# Editing a minibinder against a bacterial DNA polymerase

The target is a bacterial DNA polymerase, possibly a single domain of it. Its site combines a helical surface with neighbouring strands and a loop.

Target sequence: MTKPIVWVHGDCLSPYNPGLQKYPDAPAIWVWDEALIDEWQLSLKRVTFIYECLLELPVVIRRGDVAQEILAFAREHDGNLVVTANSPSPRFDDICNQIEGFIAVETLEVEPFFDYDGYIDLKRFSRYWKVAQNYVFE

The 64-residue starting binder: MTRKEAEILAEAIMGAPPSMNERTLEIFERAFGDDPRLIAFIKKLLTLNDEDEAMRAVDEYLAQ

In silico complex, binder last:
């Protein structure tokens, strides 16, 4: 029996995350990457953007080594599959490789958000755009 | 933290509905629970309803 958990990361902070869509009843996790926080690799503007996104997402919030926190979360839920959106980041690849030593990883492609149904819910999208505009101007 | 960064954070917290206060604290305490000045600033902002009060809270935080 497949028991997925969903890993939500910074490259797909959206209610349309394909893992959240495919497995809407699965436990989901966001991890504040301790290395990035400790080394000032996350600007306060990026932190604020992430906060705005996380308010609307059904994710458990953790902090630590990303792969280790995901594996611990999977054990807590008897999960046997980690589901996540694909990312071009080498750090994403490294994290997935660490997890795959213990639990299977399903990587899902992010579908284009615009024009698939001919109309987008602009109220949900405008909150994302408001936060992104604040980031762009600084 | 620069003044502009503090203002952006304050505006984001003030823009969230009060029903999300526990979620806001969870998000920030998980990330920055070992920074008591920042957590106190966020908690202060969550008690405020008014932009002028929020900017005074920013002034107080930056003065420390």
């Amino acid at each position: 029996m497949t028991k997925p958990i969903v890993w939500v990361h910074g490259d797909c902070l959206s209610p349309y995350n394909p893992g959240l869509q495919k497995y809407p009843d699965a436990p989901a996790i966001w991890v504040w990457d301790e290395a990035l926080i400790d080394e000032w690799q996350l600007s306060l503007k990026r932190v604020t953007f992430i906060y705005e996104c996380l308010l609307e997402l059904p994710v458990v919030i953790r902090r630590g080594d990303v792969a280790q926190e995901i594996l611990a979360f999977a054990r807590e839920h008897d999960g046997n599959l980690v589901v996540t959106a694909n990312s071009p980041s080498p750090r994403f690849d490294d994290i997935c490789n660490q997890i795959e030593g213990f639990i299977a990883v399903e990587t899902l492609e992010v579908e284009p958000f615009f024009d698939y149904d001919g109309y987008i819910d602009l109220k949900r999208f405008s909150r994302y755009w408001k936060v992104a505009q604040n980031y762009v101007f600084e | 933290m620069t003044r502009k960064e503090a203002e952006i954070l304050a505006e984001a917290i003030m823009g969230a509905p009060p029903s999300m206060n526990e979620r806001t604290l969870e998000i920030f305490e998980r990330a920055f629970g070992d920074d008591p000045r920042l957590i106190a600033f966020i908690k202060k902002l969550l008690t405020l309803n008014d932009e002028d009060e929020a900017m005074r809270a920013v002034d107080e935080y930056l003065a420390q």

On the target, Leu44, Val47, Tyr51, Leu54 and Leu55 offer largely nonpolar helical surface, beside the charged Lys45 and Glu52. A loop carries Leu57 and Val59, and strands contribute Trp32, Ile61 and Arg63.

None of these binders has been made or tested; all structures and outcomes are computed. Each step edits the reference, the best design so far, and is compared with it.

## Step 1: Arg23 to Trp, Ile27 to Leu

In the binder's second helix, Arg23 hydrogen-bonds to the target backbone at Leu54, Leu57 and Val59, while Ile27 nestles among target Trp32, Tyr51, Leu54, Leu55 and Ile61. The variant ranks far worse and cannot be placed reliably on the target. Tryptophan probably cannot reproduce arginine's hydrogen bonds, though either edit could be responsible.

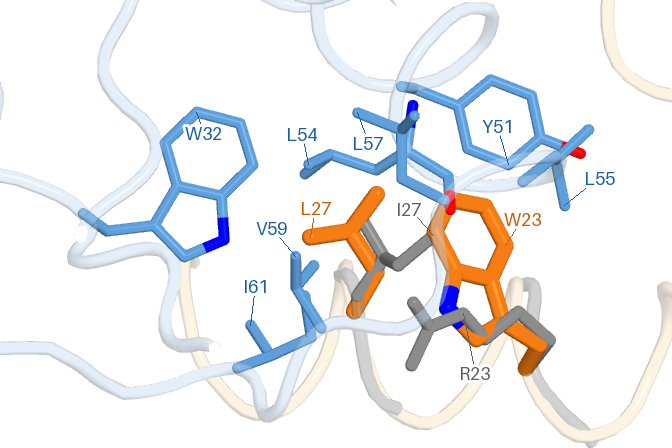
Arg23 to Trp and Ile27 to Leu, overlaid on the reference pose near target Trp32 and Leu55, with old side chains gray, new ones orange and target residues blue. In every panel, a dashed line is a polar contact in that particular model; the discussion ignores those that don't recur across predictions.

## Step 2: Phe28 to Leu

Binder Phe28, also in helix 2, rests against target Tyr51. Leucine is predicted to improve binding and joins the reference. It keeps that contact, suggesting that an aromatic ring is unnecessary here.

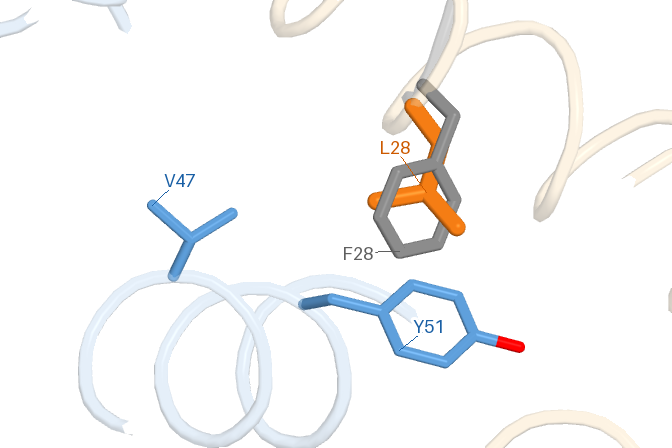
Phe28 to Leu beside target Val47 and Tyr51.

## Step 3: Ile27 to Glu

This edit replaces the binder isoleucine lying among target Trp32, Tyr51 and Leu54. The variant underperforms badly in silico, with no dependable binding geometry. Burying a carboxylate among nonpolar groups likely costs hydration without supplying a partner charge.

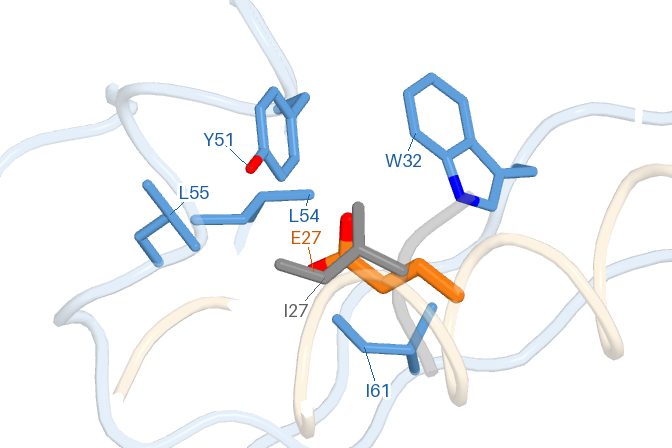
Ile27 to Glu, overlaid on the reference pose among target Trp32, Tyr51 and Leu54.

## Step 4: Ile8 to Leu, Ile13 to Met, Arg23 to Leu

In binder helix 1, Ile8 touches target Lys45 and Thr48, and Ile13 meets target Tyr51; binder Arg23 bonds to the target backbone. Together the edits are expected to hurt greatly, and the modelled placement is uncertain. Leucine's inability to form side-chain hydrogen bonds makes position 23 a plausible cause.

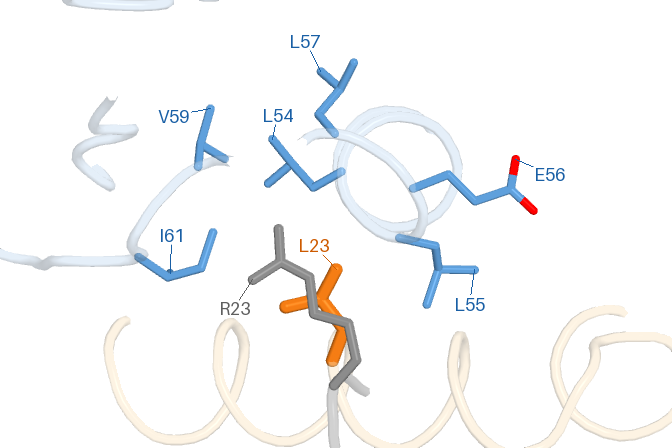
Arg23 to Leu, overlaid on the reference pose near target Leu54, Leu57 and Val59.

## Step 5: Arg23 to Phe, Ala31 to Lys

Binder Arg23 changes alongside Ala31, which touches target Trp32 and hydrogen-bonds through its backbone to target Arg63. This pair is predicted to bind far worse, and no trustworthy complex emerges. Phenylalanine lacks arginine's donors, while lysine may crowd a small space near a positive charge.

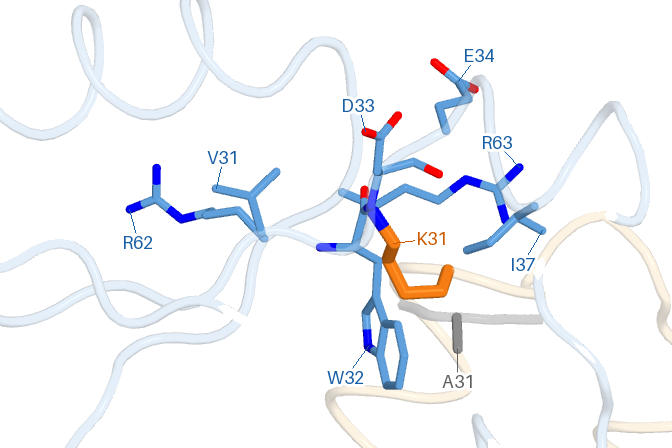
Ala31 to Lys, overlaid on the reference pose near target Trp32 and Arg63.

## Step 6: Ala12 to Ile, Thr24 to Leu, Ile27 to Phe

All three original binder residues contact target Tyr51, with Thr24 also hydrogen-bonding to it. The combination ranks far worse and has no reliable docking position. Larger side chains may overfill the space around the tyrosine, and leucine lacks threonine's hydroxyl.

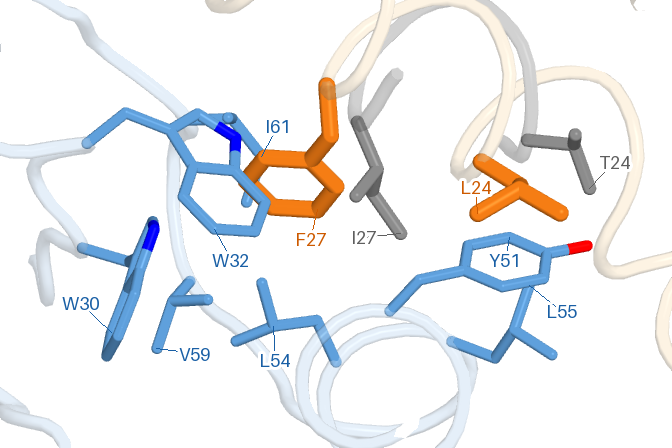
Thr24 to Leu and Ile27 to Phe, overlaid on the reference pose near target Trp32 and Tyr51.

## Step 7: Ile27 to Leu, Ala31 to Glu

Binder Ile27 and Ala31, a helical turn apart, both touch target Trp32. Their replacement is predicted to impair binding severely, leaving the placement unresolved. Altered branching at 27, a bulky charge at 31, or both may spoil the fit.

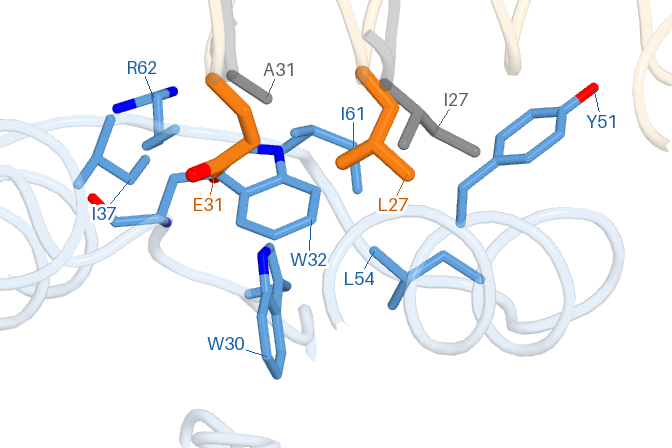
Ile27 to Leu and Ala31 to Glu, overlaid on the reference pose near target Trp32 and Ile61.

## Step 8: Lys4 to Glu, Glu26 to Trp, Arg30 to Ala

Binder Lys4 has no lasting target contact. Binder Glu26 and Arg30 lie against target Ile61, with Arg30 close to the likewise positive target Arg62. The variant outperforms the reference in silico and replaces it.

Glu4 now forms a salt bridge with target Lys45. Trp26 contacts target Val60 and Ile61, hydrogen-bonding to the latter's backbone, while Ala30 only grazes the surface. Better charge matching may explain the gain, but no edit is isolated.

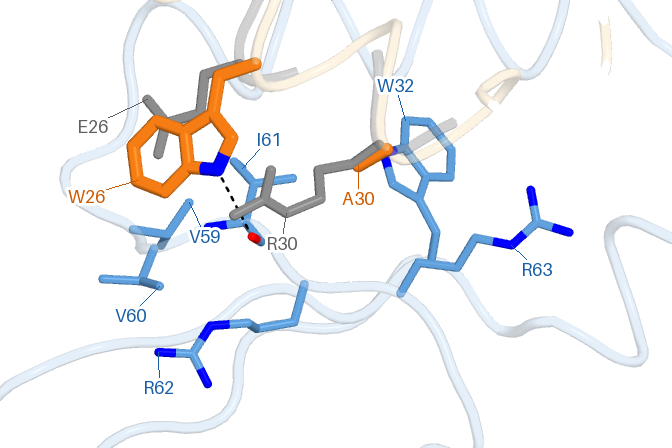
Glu26 to Trp and Arg30 to Ala beside target Val60, Ile61 and Arg62.

## Step 9: Glu11 to Gln, Ala16 to Asn

Binder Glu11 has no consistent target partner, and the loop residue Ala16 merely brushes target Tyr51 and Leu55. The ranking is essentially unchanged, so the reference stays. The new residues remain similarly peripheral, which probably explains the tolerance.

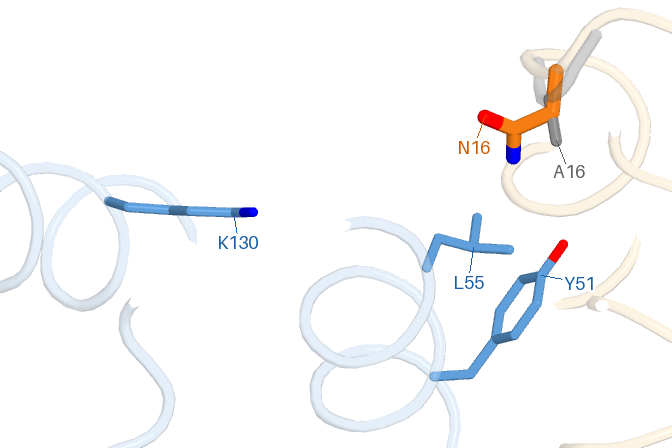
Ala16 to Asn near target Tyr51 and Leu55.

## Step 10: Trp26 to Glu, Phe32 to Leu

Binder Trp26, lying along target Val60 and Ile61, reverts to glutamate; binder Phe32 touches target Leu44 and Val47. The pair is predicted to bind better and is carried forward.

Leu32 keeps the same partners. Glu26 touches target Ile61 without tryptophan's hydrogen bond, while binder Arg23 gains contact with Ile61 and the backbone of binder Ala30 bonds to target Arg63. Helix 2 may settle more comfortably, through either edit or both.

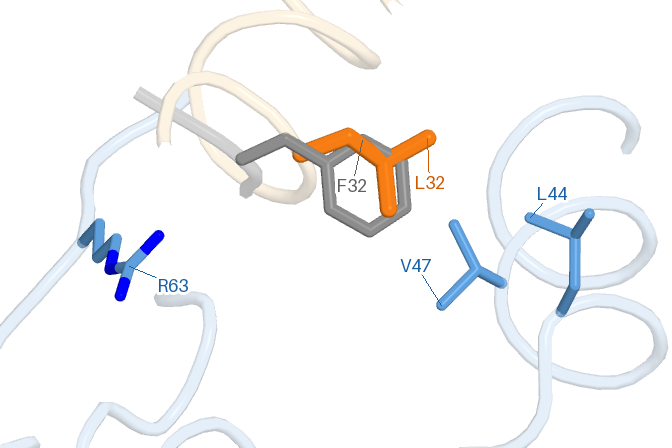
Phe32 to Leu beside target Leu44 and Val47.

## Step 11: Ala12 to Ile

Binder Ala12 sits against target Tyr51 and Glu52. On its own, this edit ranks far worse. Isoleucine adds contact with target Thr48, but binder Glu4 and Ile8 lose their hold on target Lys45, including the salt bridge. The extra bulk probably displaces helix 1, trading a local gain for losses elsewhere.

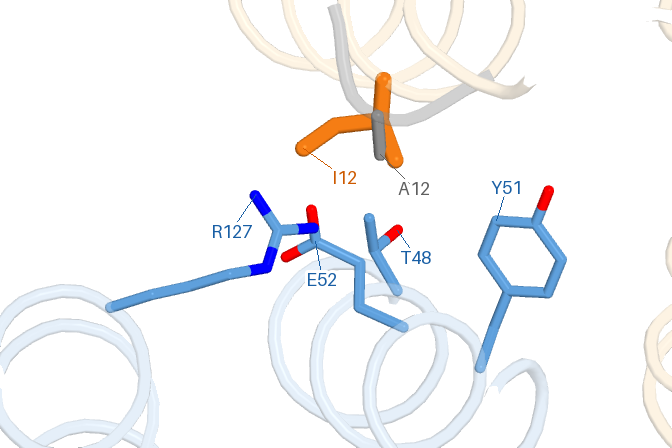
Ala12 to Ile beside target Thr48, Tyr51 and Glu52.

## Step 12: Ala16 to Trp, Leu32 to Trp

Binder Ala16 skims target Tyr51 and Leu55, and binder Leu32 meets target Leu44 and Val47. The edits are expected to hurt. Trp16 hydrogen-bonds to target Glu52 and contacts Leu55 and Glu56, while the binder's Trp32 retains leucine's partners. However, binder Ala12 loses target Tyr51, and binder Ala30 its bond to target Arg63, suggesting that the large rings shift the interface.

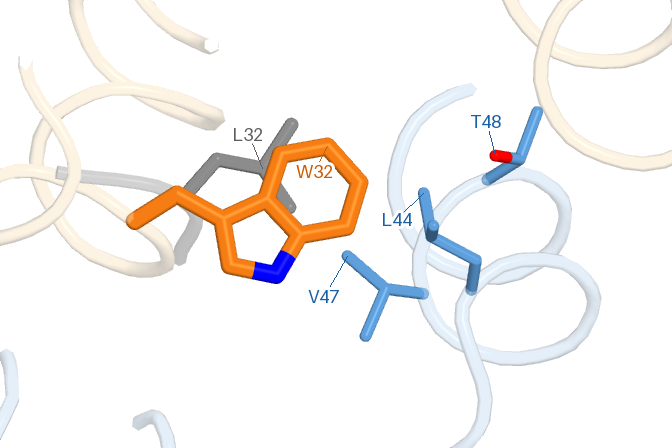
Binder Leu32 to Trp beside target Leu44, Val47 and Thr48.

## Step 13: Asp34 to Gln

In a binder loop, Asp34 forms a salt bridge with target Arg63 but lies near the negative target Asp38. Glutamine ranks about the same and is not kept. It makes only glancing contact with Arg63, so lost attraction and relieved repulsion may cancel.

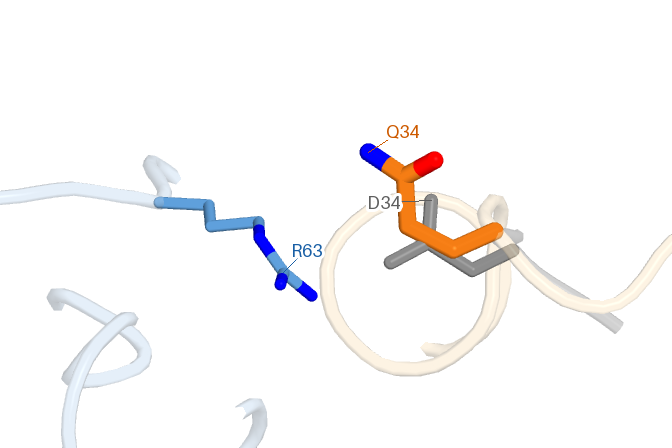
Asp34 to Gln near target Arg63.

## Step 14: Met1 to Phe, Arg23 to Asn, Ala30 to Met

Binder Met1 touches target Leu44, Arg23 bonds to the target backbone (now including Leu55), and Ala30 bonds to target Arg63. Predicted binding is far worse.

Phe1 keeps its partner, and Met30 adds packing against target Trp32, Ile61, Arg62 and Arg63. Yet Asn23 scarcely reaches target Leu55, and binder Glu5, Glu26 and Ala31 lose interactions. Asparagine, although polar, is probably too short to replace arginine.

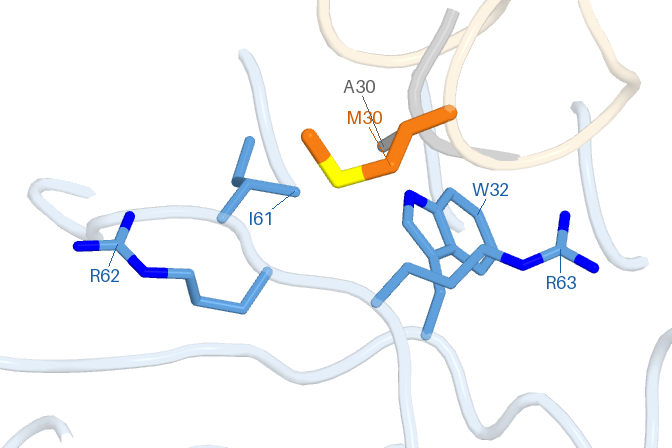
Ala30 to Met beside target Trp32, Ile61, Arg62 and Arg63.

## Step 15: Ile8 to Tyr, Arg23 to Met, Ala30 to Glu

Binder Ile8 leans on target Lys45 and Thr48, while binder Arg23 and Ala30 supply hydrogen bonds. The variant greatly underperforms in silico, without a credible bound arrangement. Methionine offers length but no side-chain donors, a likely problem, although the other edits may contribute.

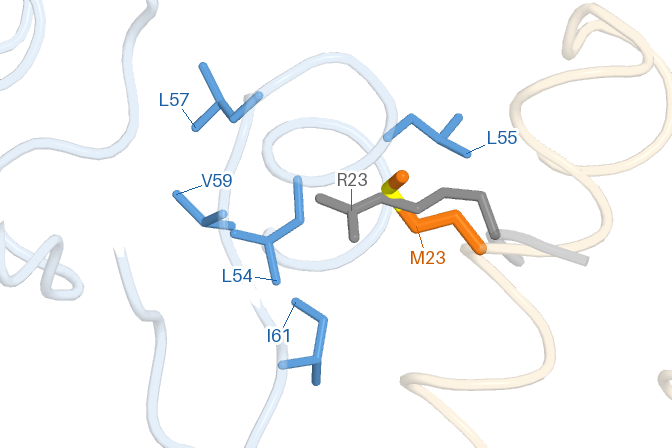
Arg23 to Met, overlaid on the reference pose near target Leu54, Leu57 and Val59.

## Step 16: Glu26 to Leu

Binder Glu26 rests on target Ile61. Predicted binding hardly changes, and the reference stands. Leu26 only brushes Ile61, and binder Arg23 loses its contact there, so these particular contacts appear dispensable.

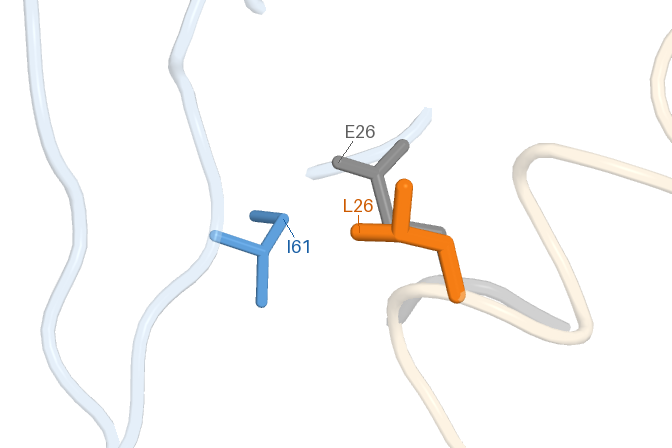
Glu26 to Leu beside target Ile61.

## Step 17: Leu9 to Thr, Ile13 to Leu

Binder Leu9 lightly touches target Leu44 and Thr48; binder Ile13 contacts target Tyr51. The pair ranks far worse. Local contacts persist, but binder Glu4 loses its salt bridge to target Lys45, and binder Glu5 loses target Leu44. Helix 1 may shift, though the contacts do not reveal why.

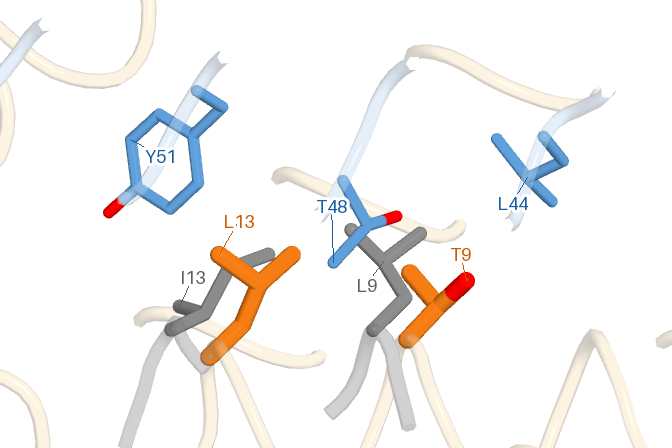
Leu9 to Thr and Ile13 to Leu near target Leu44, Thr48 and Tyr51.

## Step 18: Arg23 to Asp, Glu26 to Leu, Asp34 to Glu

Binder Arg23 engages the target backbone, Glu26 touches target Ile61, and Asp34 pairs with target Arg63. These edits are predicted to impair binding sharply, and the binder's position becomes uncertain. Since Leu26 alone is neutral and Glu34 preserves charge, suspicion falls on Asp23, whose carboxylate suits backbone carbonyls poorly.

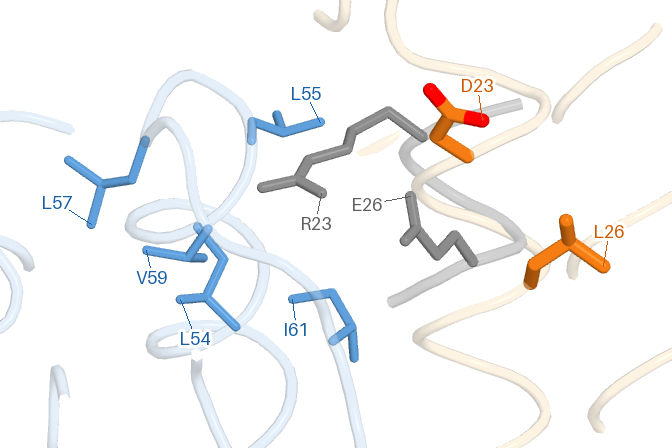
Arg23 to Asp and Glu26 to Leu, overlaid on the reference pose near target Leu54, Val59 and Ile61.

## The final design and what the target wants

The best design comes from step 10 and carries Lys4 to Glu, Phe28 to Leu, Arg30 to Ala and Phe32 to Leu. It ranks far better than the start, with a confidently predicted interface.

Final sequence: MTREEAEILAEAIMGAPPSMNERTLEILEAALGDDPRLIAFIKKLLTLNDEDEAMRAVDEYLAQ

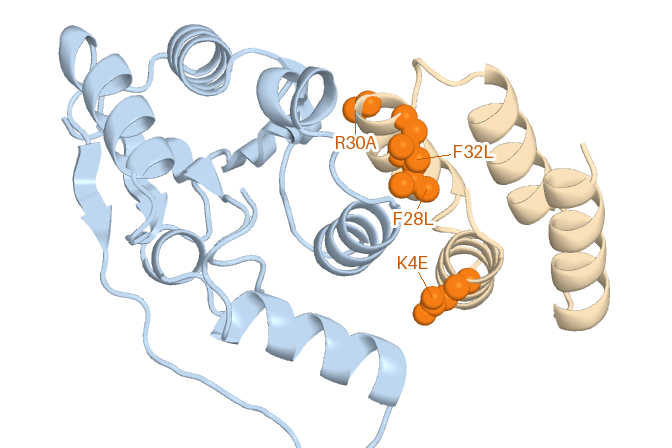
The final complex, with the target pale blue, the binder pale orange and side chains that differ from the start as orange spheres.

The predictions favor binder Arg23 for hydrogen bonds to the target backbone, and Ile27 for the nonpolar patch around target Trp32 and Tyr51. Every variant replacing either ranks far worse, although Arg23 is never edited alone. Around target Tyr51, they favor the binder's small Ala12 and aliphatic Leu28, with Ile13 and the hydrogen-bonding Thr24 retained.

Combined edits support an acidic binder residue 4 facing target Lys45, a small neutral residue 30, and leucine at 32 against target Leu44 and Val47. Binder positions 11, 16, 26 and 34 tolerate some variation. The predictions argue against charge at 27, bulk at 12, and large side chains that gain contacts locally while dislodging others.